Shaping a nanobody against an Asgard MoaD/ThiS family protein

The surface this nanobody covered, on a MoaD/ThiS family protein from the Asgard group, was a strand with its flanking loops and the end of a neighboring helix. It mixed acidic side chains with hydrophobic ones. All structures and outcomes here were computed, and none was checked by experiment.

Target: MKVTFSFKGSIFGQKEDLEFNFKEQTTVLEAFRLLIQEIPSLKPLIFEGENSLRSDILVMVNQTDVIAMGLLDSPLKEGQEITVLPLAHGGG

Starting nanobody: QVQLQESGGGLVMTGGSLRLSCAVSGRTYNLYFMAWFRQAPGKEREFVSGMKLSDDSTYSADSVKDRFTISRDKTKNTVYLQMNSLKPEDTAVYYCAAAQYFSKDGYGEPSNFRYWGQGTQVTVSS

Backbone model:
């Protein structure tokens, strides 16, 4: 199952999309765990605890804010893009 | 854990051909991109050719793209490098490498590859 991460913001240090192959039924949260296994420098920029993403980022899948909608345990689908960007009001 | 084992290296005359094989074993479900790198004495490792496992699309260094072809046999979990029209400049240790992701501008960087084989020597004589 092909899934793409897109990072919008220089603070992530990732200027280009990252394409991964995940097992079927991989959830949004599991995808981020696999991402930080491959790129550990992203962990403090994305996670604030082992099972929680930072509150000062926006995560979009299929035009949906999955943090705000409580969809982190939802399975991903073939060809989906996960877009990550900082919230303007997070203050840094 | 993923293990990579190269074979098929050896001595060949200029203009000759070799086919390298990379046997892939272990927990391979996360692998996304397979590549061949080479390292000549006194030089840095350099990208030769690679393949996305999602759609078999291929990427090759300009110096080899008309002579070398990457391919795979899904049933054998094996990746190949067909090397034709070999030149003395192709003399190197050839490494199979595997990565769990692909990026458009980073796919040729050795640091993006989690798994490496031991290497196989290719020597091209005049």
């Amino acid at each position: 199952m092909k899934v793409t991460f897109s990072f919008k913001g220089s603070i992530f240090g990732q200027k280009e999309d990252l394409e991964f192959n995940f097992k079927e039924q991989t959830t949004v949260l599991e995808a981020f765990r696999l991402l930080i296994q491959e790129i550990p420098s992203l962990k403090p920029l994305i996670f604030e605890g082992e099972n929680s993403l930072r509150s000062d980022i926006l995560v979009m899948v299929n035009q949906t804010d999955v943090i705000a909608m409580g969809l982190l345990d939802s399975p991903l689908k073939e060809g989906q893009e996960i877009t990550v960007l900082p919230l303007a009001h997070g203050g840094g | 854990q993923v293990q990579l084992q190269e074979s098929g290296g050896g001595l060949v005359m200029t203009g000759g051909s070799l086919r390298l094989s990379c046997a892939v074993s272990g927990r391979t479900y996360n692998l996304y991109f397979m590549a061949w790198f080479r390292q000549a004495p006194g030089k840095e490792r350099e990208f030769v050719s690679g393949m996305k496992l999602s759609d078999d699309s291929t990427y090759s260094a300009d110096s080899v793209k008309d002579r070398f072809t990457i391919s795979r046999d899904k049933t054998k979990n094996t990746v190949y490098l067909q090397m034709n029209s070999l030149k003395p400049e192709d003399t190197a240790v050839y490494y199979c490498a595997a990565a769990q992701y692909f990026s458009k501008d980073g796919y040729g960087e050795p640091s993006n590859f989690r798994y490496w084989g031991q290497g196989t020597q290719v020597t091209v004589s005049s």

Numbering runs sequentially along each chain, without an antibody scheme. Each round changed the template, meaning the best design so far.

Round 1. Asn30Asp and Phe102Val were made together. In CDR1, Asn30 had grazed the target's Asn21 and Leu34, while in CDR3, Phe102 had rested on the target's Glu19, backbone hydrogen-bonded to backbone. Following these changes, predicted binding was far weaker, with no reliable placement for the nanobody. Either change could have been responsible.

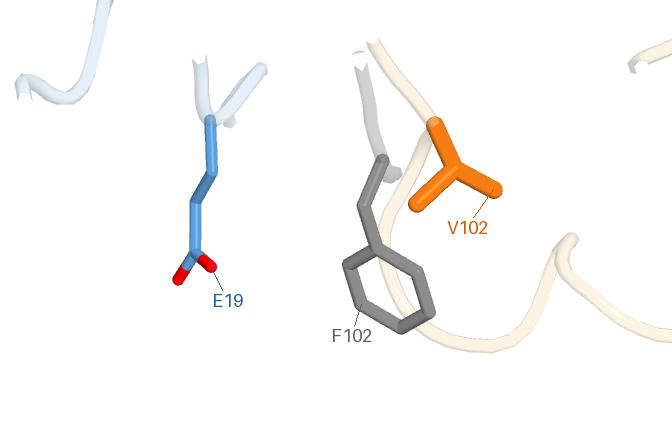
Phe102Val beside the target's Glu19, with the old side chain in gray, the new one in orange and target residues in blue. Dashes in these pictures mark polar contacts in a single prediction; only those that persist from model to model count as bonds in the text.

Round 2. Tyr101Arg replaced a CDR3 ring that lay against the target's Leu18, Phe20, Glu38 and Ile39. The predicted direction for binding was steeply downward, and no dependable complex emerged. Arginine might have paired with Glu38, but a flexible, charged chain probably suited the hydrophobic neighbors poorly.

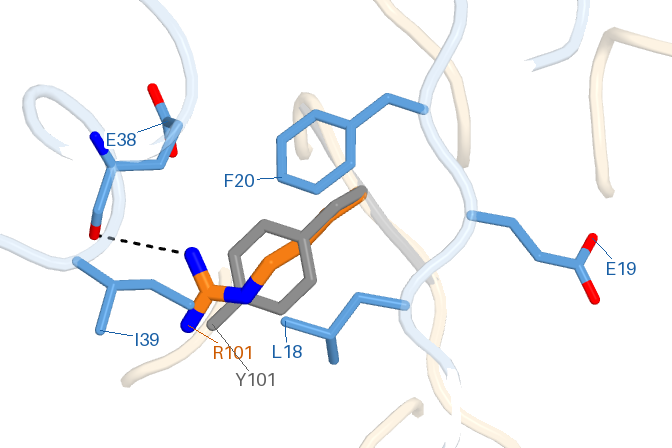
Tyr101Arg with the target's Leu18, Phe20, Glu38 and Ile39.

Round 3. Tyr101Asp exchanged the same ring for a short acid. Introduced into the binder, it severely compromised predicted affinity and left the binding position uncertain. Aspartate likely covered little of the hydrophobic patch while bringing negative charge toward the target's Glu38.

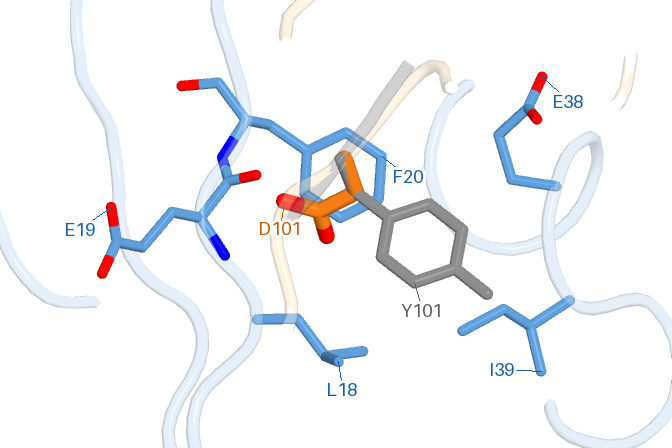
Tyr101Asp laid onto the template's pose, with the target's Leu18, Phe20, Glu38 and Ile39.

Round 4. Asp105Asn altered a CDR3 residue that sat against the target's Glu16, acid beside acid. Tighter binding was computed, and this design became the template. Asn105 kept the contact and added a hydrogen bond from its backbone to Glu16. The amide probably relieved repulsion while preserving the shape.

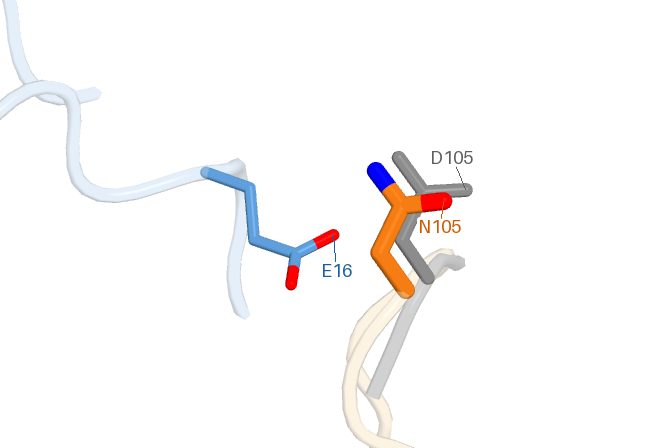
Asp105Asn beside the target's Glu16.

Round 5. Tyr101Ile put a branched hydrocarbon in place of the ring touching the target's Leu18, Phe20, Glu38 and Ile39. The binder was expected to hold much less tightly and could not be placed with confidence. Hydrophobicity alone apparently fell short, suggesting that the ring's breadth and reach mattered.

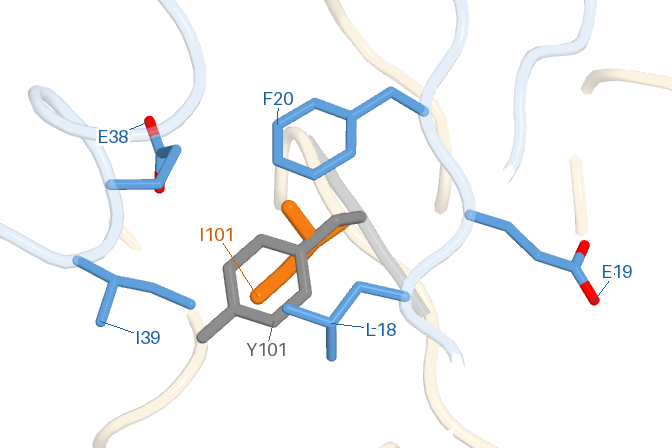
Tyr101Ile with the target's Leu18, Phe20, Glu38 and Ile39.

Round 6. Tyr32Gly removed a CDR1 side chain that spanned the target's Glu19, Phe20 and Asn21 and hydrogen-bonded to Glu19. Predicted binding went down. Gly32 only brushed Asn21, and the binder lost hydrogen bonds from Tyr29 to Asn21 and from Ser103 to Glu16. Its Ser54 reached Asn21, but its Lys52 came near the target's like-charged Lys2. Glycine may have let the loops settle less favorably.

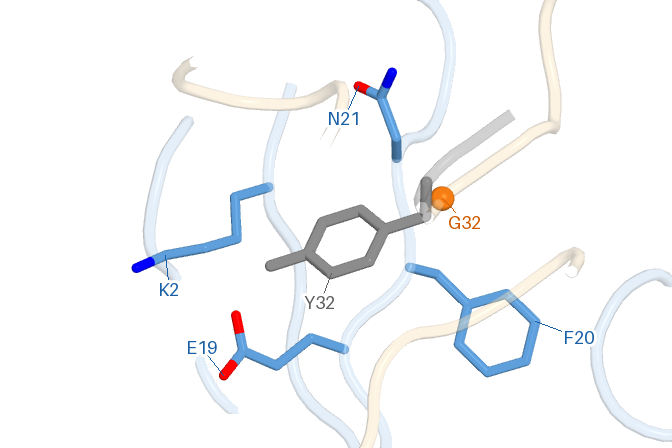
Tyr32Gly with the target's Lys2, Glu19, Phe20 and Asn21.

Round 7. Gly106Leu added a side chain where CDR3 only skimmed the target's Glu16. Modelled affinity suffered. Leu106 made hardly any contact either, and the binder's Ser103 no longer nestled against Glu16. The loop may have needed glycine's backbone freedom.

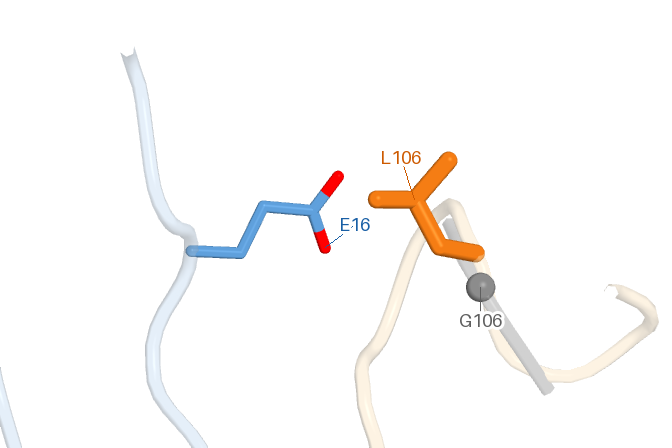
Gly106Leu near the target's Glu16.

Round 8. Ser103Leu replaced a small CDR3 residue that touched and hydrogen-bonded to the target's Glu16. The calculation gave weaker binding. Leu103 leaned on Glu16 and the target's Leu18, but the added hydrophobic contact apparently did not repay the lost hydrogen bond.

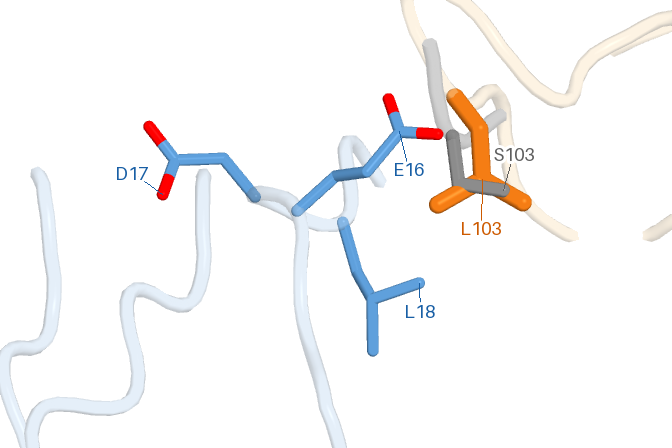
Ser103Leu with the target's Glu16, Asp17 and Leu18.

Round 9. Gln100Val changed a CDR3 residue that lay against the target's Glu38 and hydrogen-bonded to it. With valine, the binder was predicted to bind more tightly, and it became the template. Val100 still touched Glu38, without the hydrogen bond. A compact hydrophobic group may have fitted better at the edge of the patch covered by Tyr101.

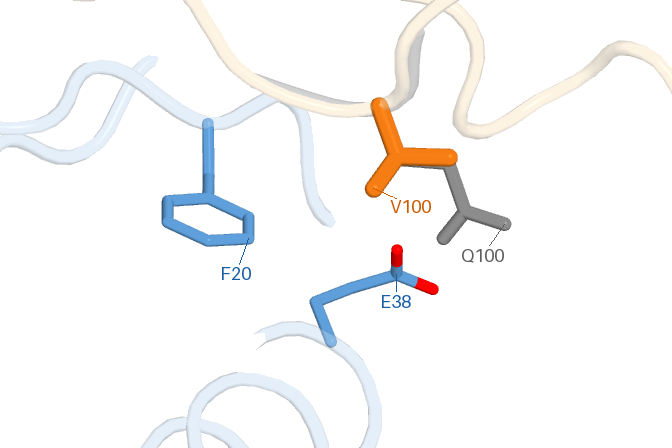
Gln100Val with the target's Phe20 and Glu38.

Round 10. Ser103Arg put a long, positive side chain in place of the serine bonded to the target's Glu16. Predicted binding fell sharply. Arg103 lay along Glu16 and Leu18 and hydrogen-bonded to the target's Gln14, but formed no salt bridge. Like leucine, it gave up the bond to Glu16, which suggested that this spot suited a small polar group.

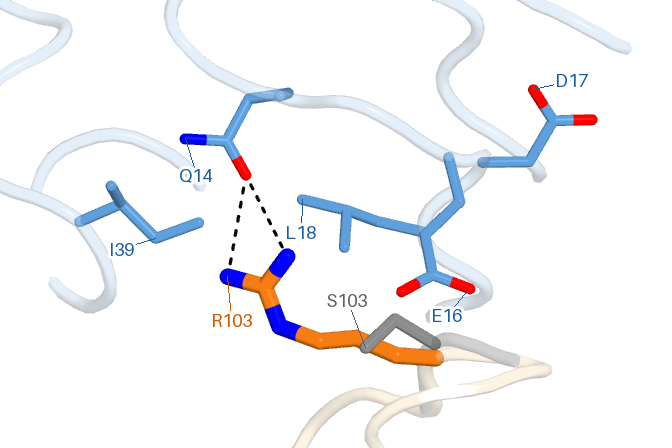
Ser103Arg with the target's Gln14, Glu16 and Leu18.

Round 11. Tyr101Asp was tried on the newer template, where the ring still met the target's Leu18, Phe20, Glu38 and Ile39. Predicted affinity was badly compromised, again without a trustworthy pose. Asn105 and Val100 evidently could not make up for trading the ring for an acid.

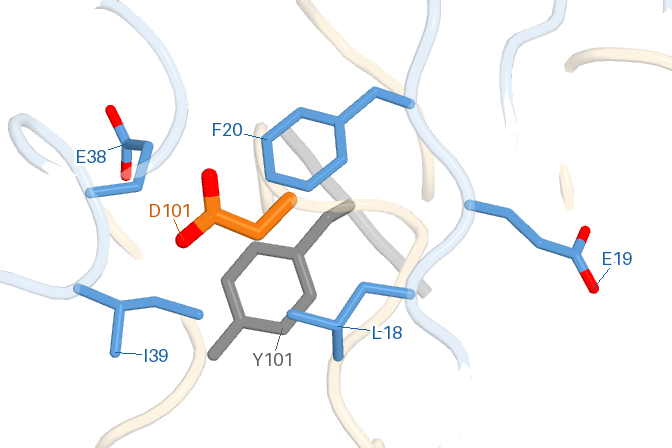
Tyr101Asp superimposed on the template's pose, with the target's Leu18, Phe20, Glu38 and Ile39.

Round 12. Lys104His changed a CDR3 residue whose backbone hydrogen-bonded to the target's Glu16. Binding was computed to be weaker. His104 kept that bond, so the contacts did not explain the result, though losing a positive charge near an acidic loop may have contributed.

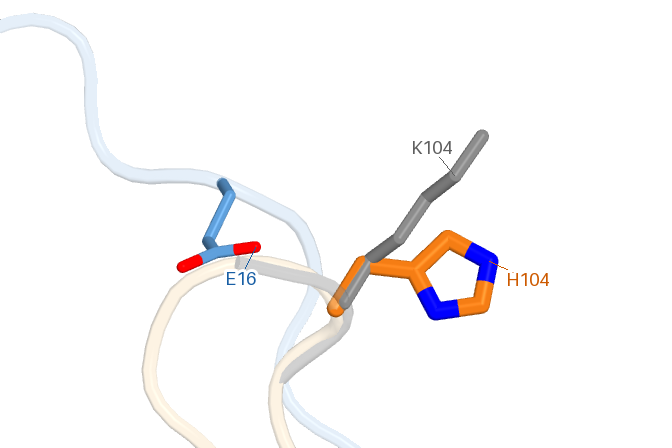
Lys104His beside the target's Glu16.

Round 13. Asn30His altered a CDR1 residue in marginal contact with the target's Asn21. The variant was expected to bind about as tightly as the template, which stayed in place. His30 was just as peripheral, probably leaving little to gain or lose.

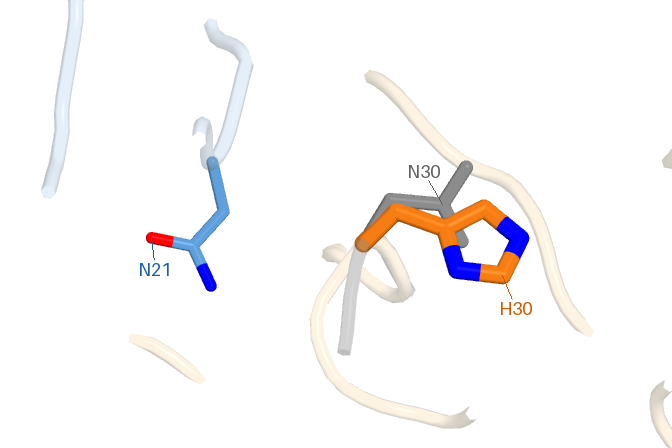
Asn30His near the target's Asn21.

Round 14. Leu31Gly stripped the next CDR1 side chain, which also only grazed the target's Asn21. The forecast for binding was strongly downward. Gly31 remained marginal, but the binder's Tyr29 left Lys23 and rearranged its hydrogen bonding with Asn21, and Tyr32 lost its bond to Glu19. New contacts from the binder's Val100 to Phe20 and Arg114 to the Gln37 backbone did not compensate. Leucine may have been bracing CDR1.

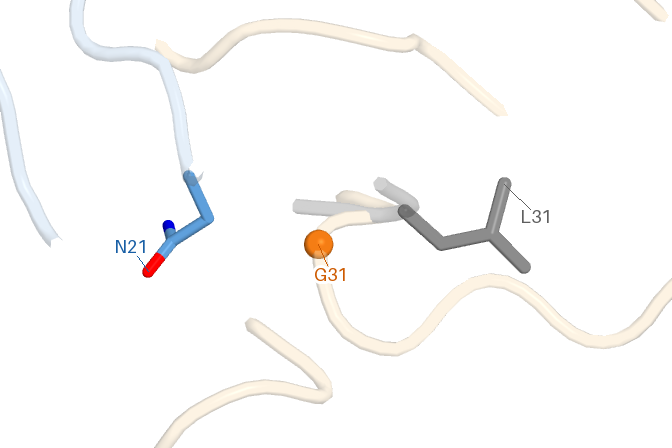
Leu31Gly near the target's Asn21.

Round 15. Gly106Tyr replaced a glycine whose backbone, in this template, hydrogen-bonded to the target's Glu16. Predicted affinity declined. Tyr106 rested against Glu16 without that bond. As with leucine, a bulky residue seemed to disturb the loop's fit around the acid.

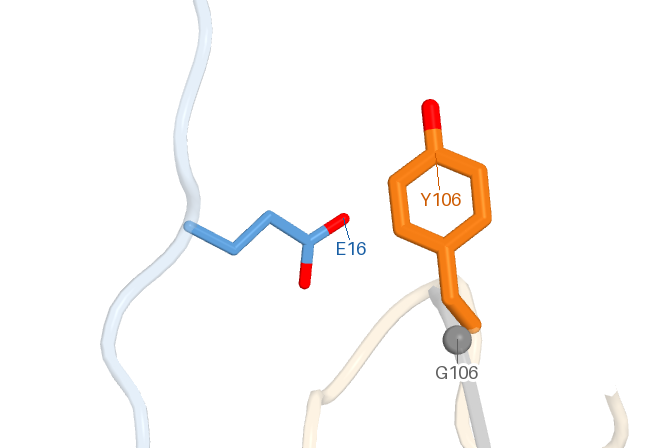
Gly106Tyr beside the target's Glu16.

Round 16. Tyr32Trp enlarged the ring that covered the target's Glu19, Phe20 and Asn21 and hydrogen-bonded to Glu19. Much weaker binding was computed. Trp32 kept those contacts and reached the target's Lys2, while the binder's Ser103 lost its close fit against Glu16. The extra bulk may have shifted the nanobody, although the contacts hardly explained so large a drop.

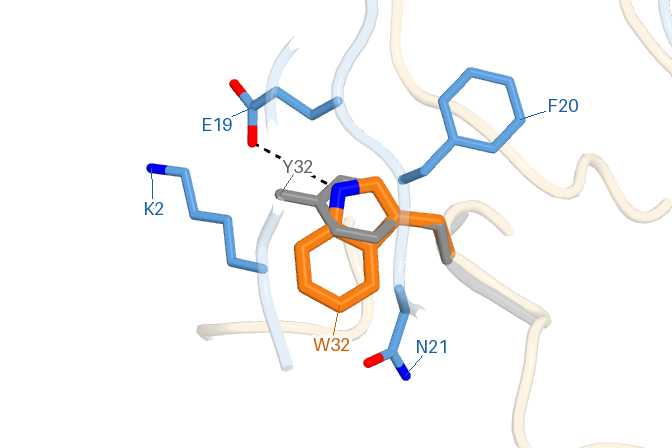
Tyr32Trp with the target's Lys2, Glu19, Phe20 and Asn21.

Round 17. Tyr32Ala and Arg114Lys came together. Tyr32 had lain across the target's Glu19, Phe20 and Asn21, and Arg114 in CDR3 had formed a salt bridge with the target's Glu38. Following the pair, predicted binding tightened, and both were kept. Ala32 only brushed Glu19 and Asn21, while Lys114 preserved the salt bridge and lay snugly against Glu38. The binder's Leu31 took over from Tyr29 in making a backbone hydrogen bond to Asn21, and its Ser54 met the target's Lys2. CDR1 may have reseated, but neither change was tested alone, so neither could take the credit.

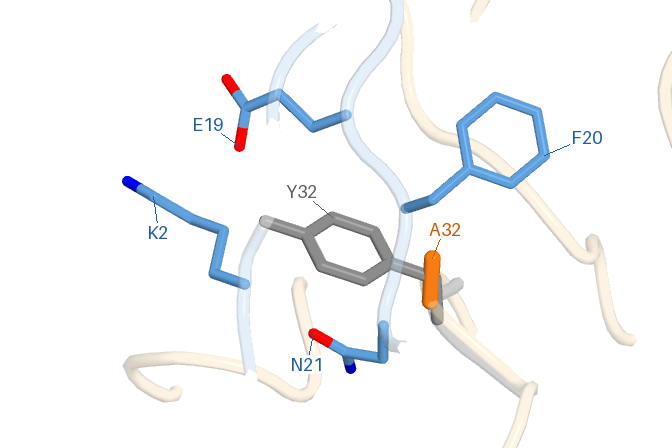
Tyr32Ala with the target's Lys2, Glu19, Phe20 and Asn21.

The best design overall carried Tyr32Ala, Gln100Val, Asp105Asn and Arg114Lys. Its interface was modelled with confidence, and its predicted binding was far better than the starting nanobody's.

Final nanobody: QVQLQESGGGLVMTGGSLRLSCAVSGRTYNLAFMAWFRQAPGKEREFVSGMKLSDDSTYSADSVKDRFTISRDKTKNTVYLQMNSLKPEDTAVYYCAAAVYFSKNGYGEPSNFKYWGQGTQVTVSS

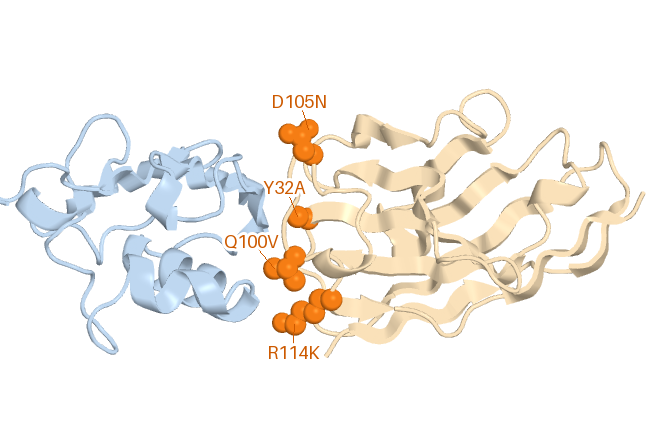
The final complex, with the target in pale blue, the binder in pale orange and the side chains that differ from the start as orange spheres.

For this target, the predictions favored an interface carried mainly by CDR3. They wanted tyrosine at binder position 101 over the target's Leu18, Phe20 and Ile39, with a compact valine at 100 touching Phe20 and Glu38. Around the target's Glu16 they favored hydrogen bonding and no opposing acid: a small serine at 103, lysine at 104, a neutral amide at 105 and glycine at 106. The best design also retained the backbone pairing of Phe102 with Glu19, and salt bridges from Lys52 to Glu19 and Lys114 to Glu38, though their separate contributions were untested.

In CDR1, the predictions favored leucine at 31, tolerated histidine at 30 and accepted alanine at 32 alongside Lys114. They argued against charged or aliphatic replacements at 101, bulk at 103 or 106, glycine at 31 or 32, and tryptophan at 32.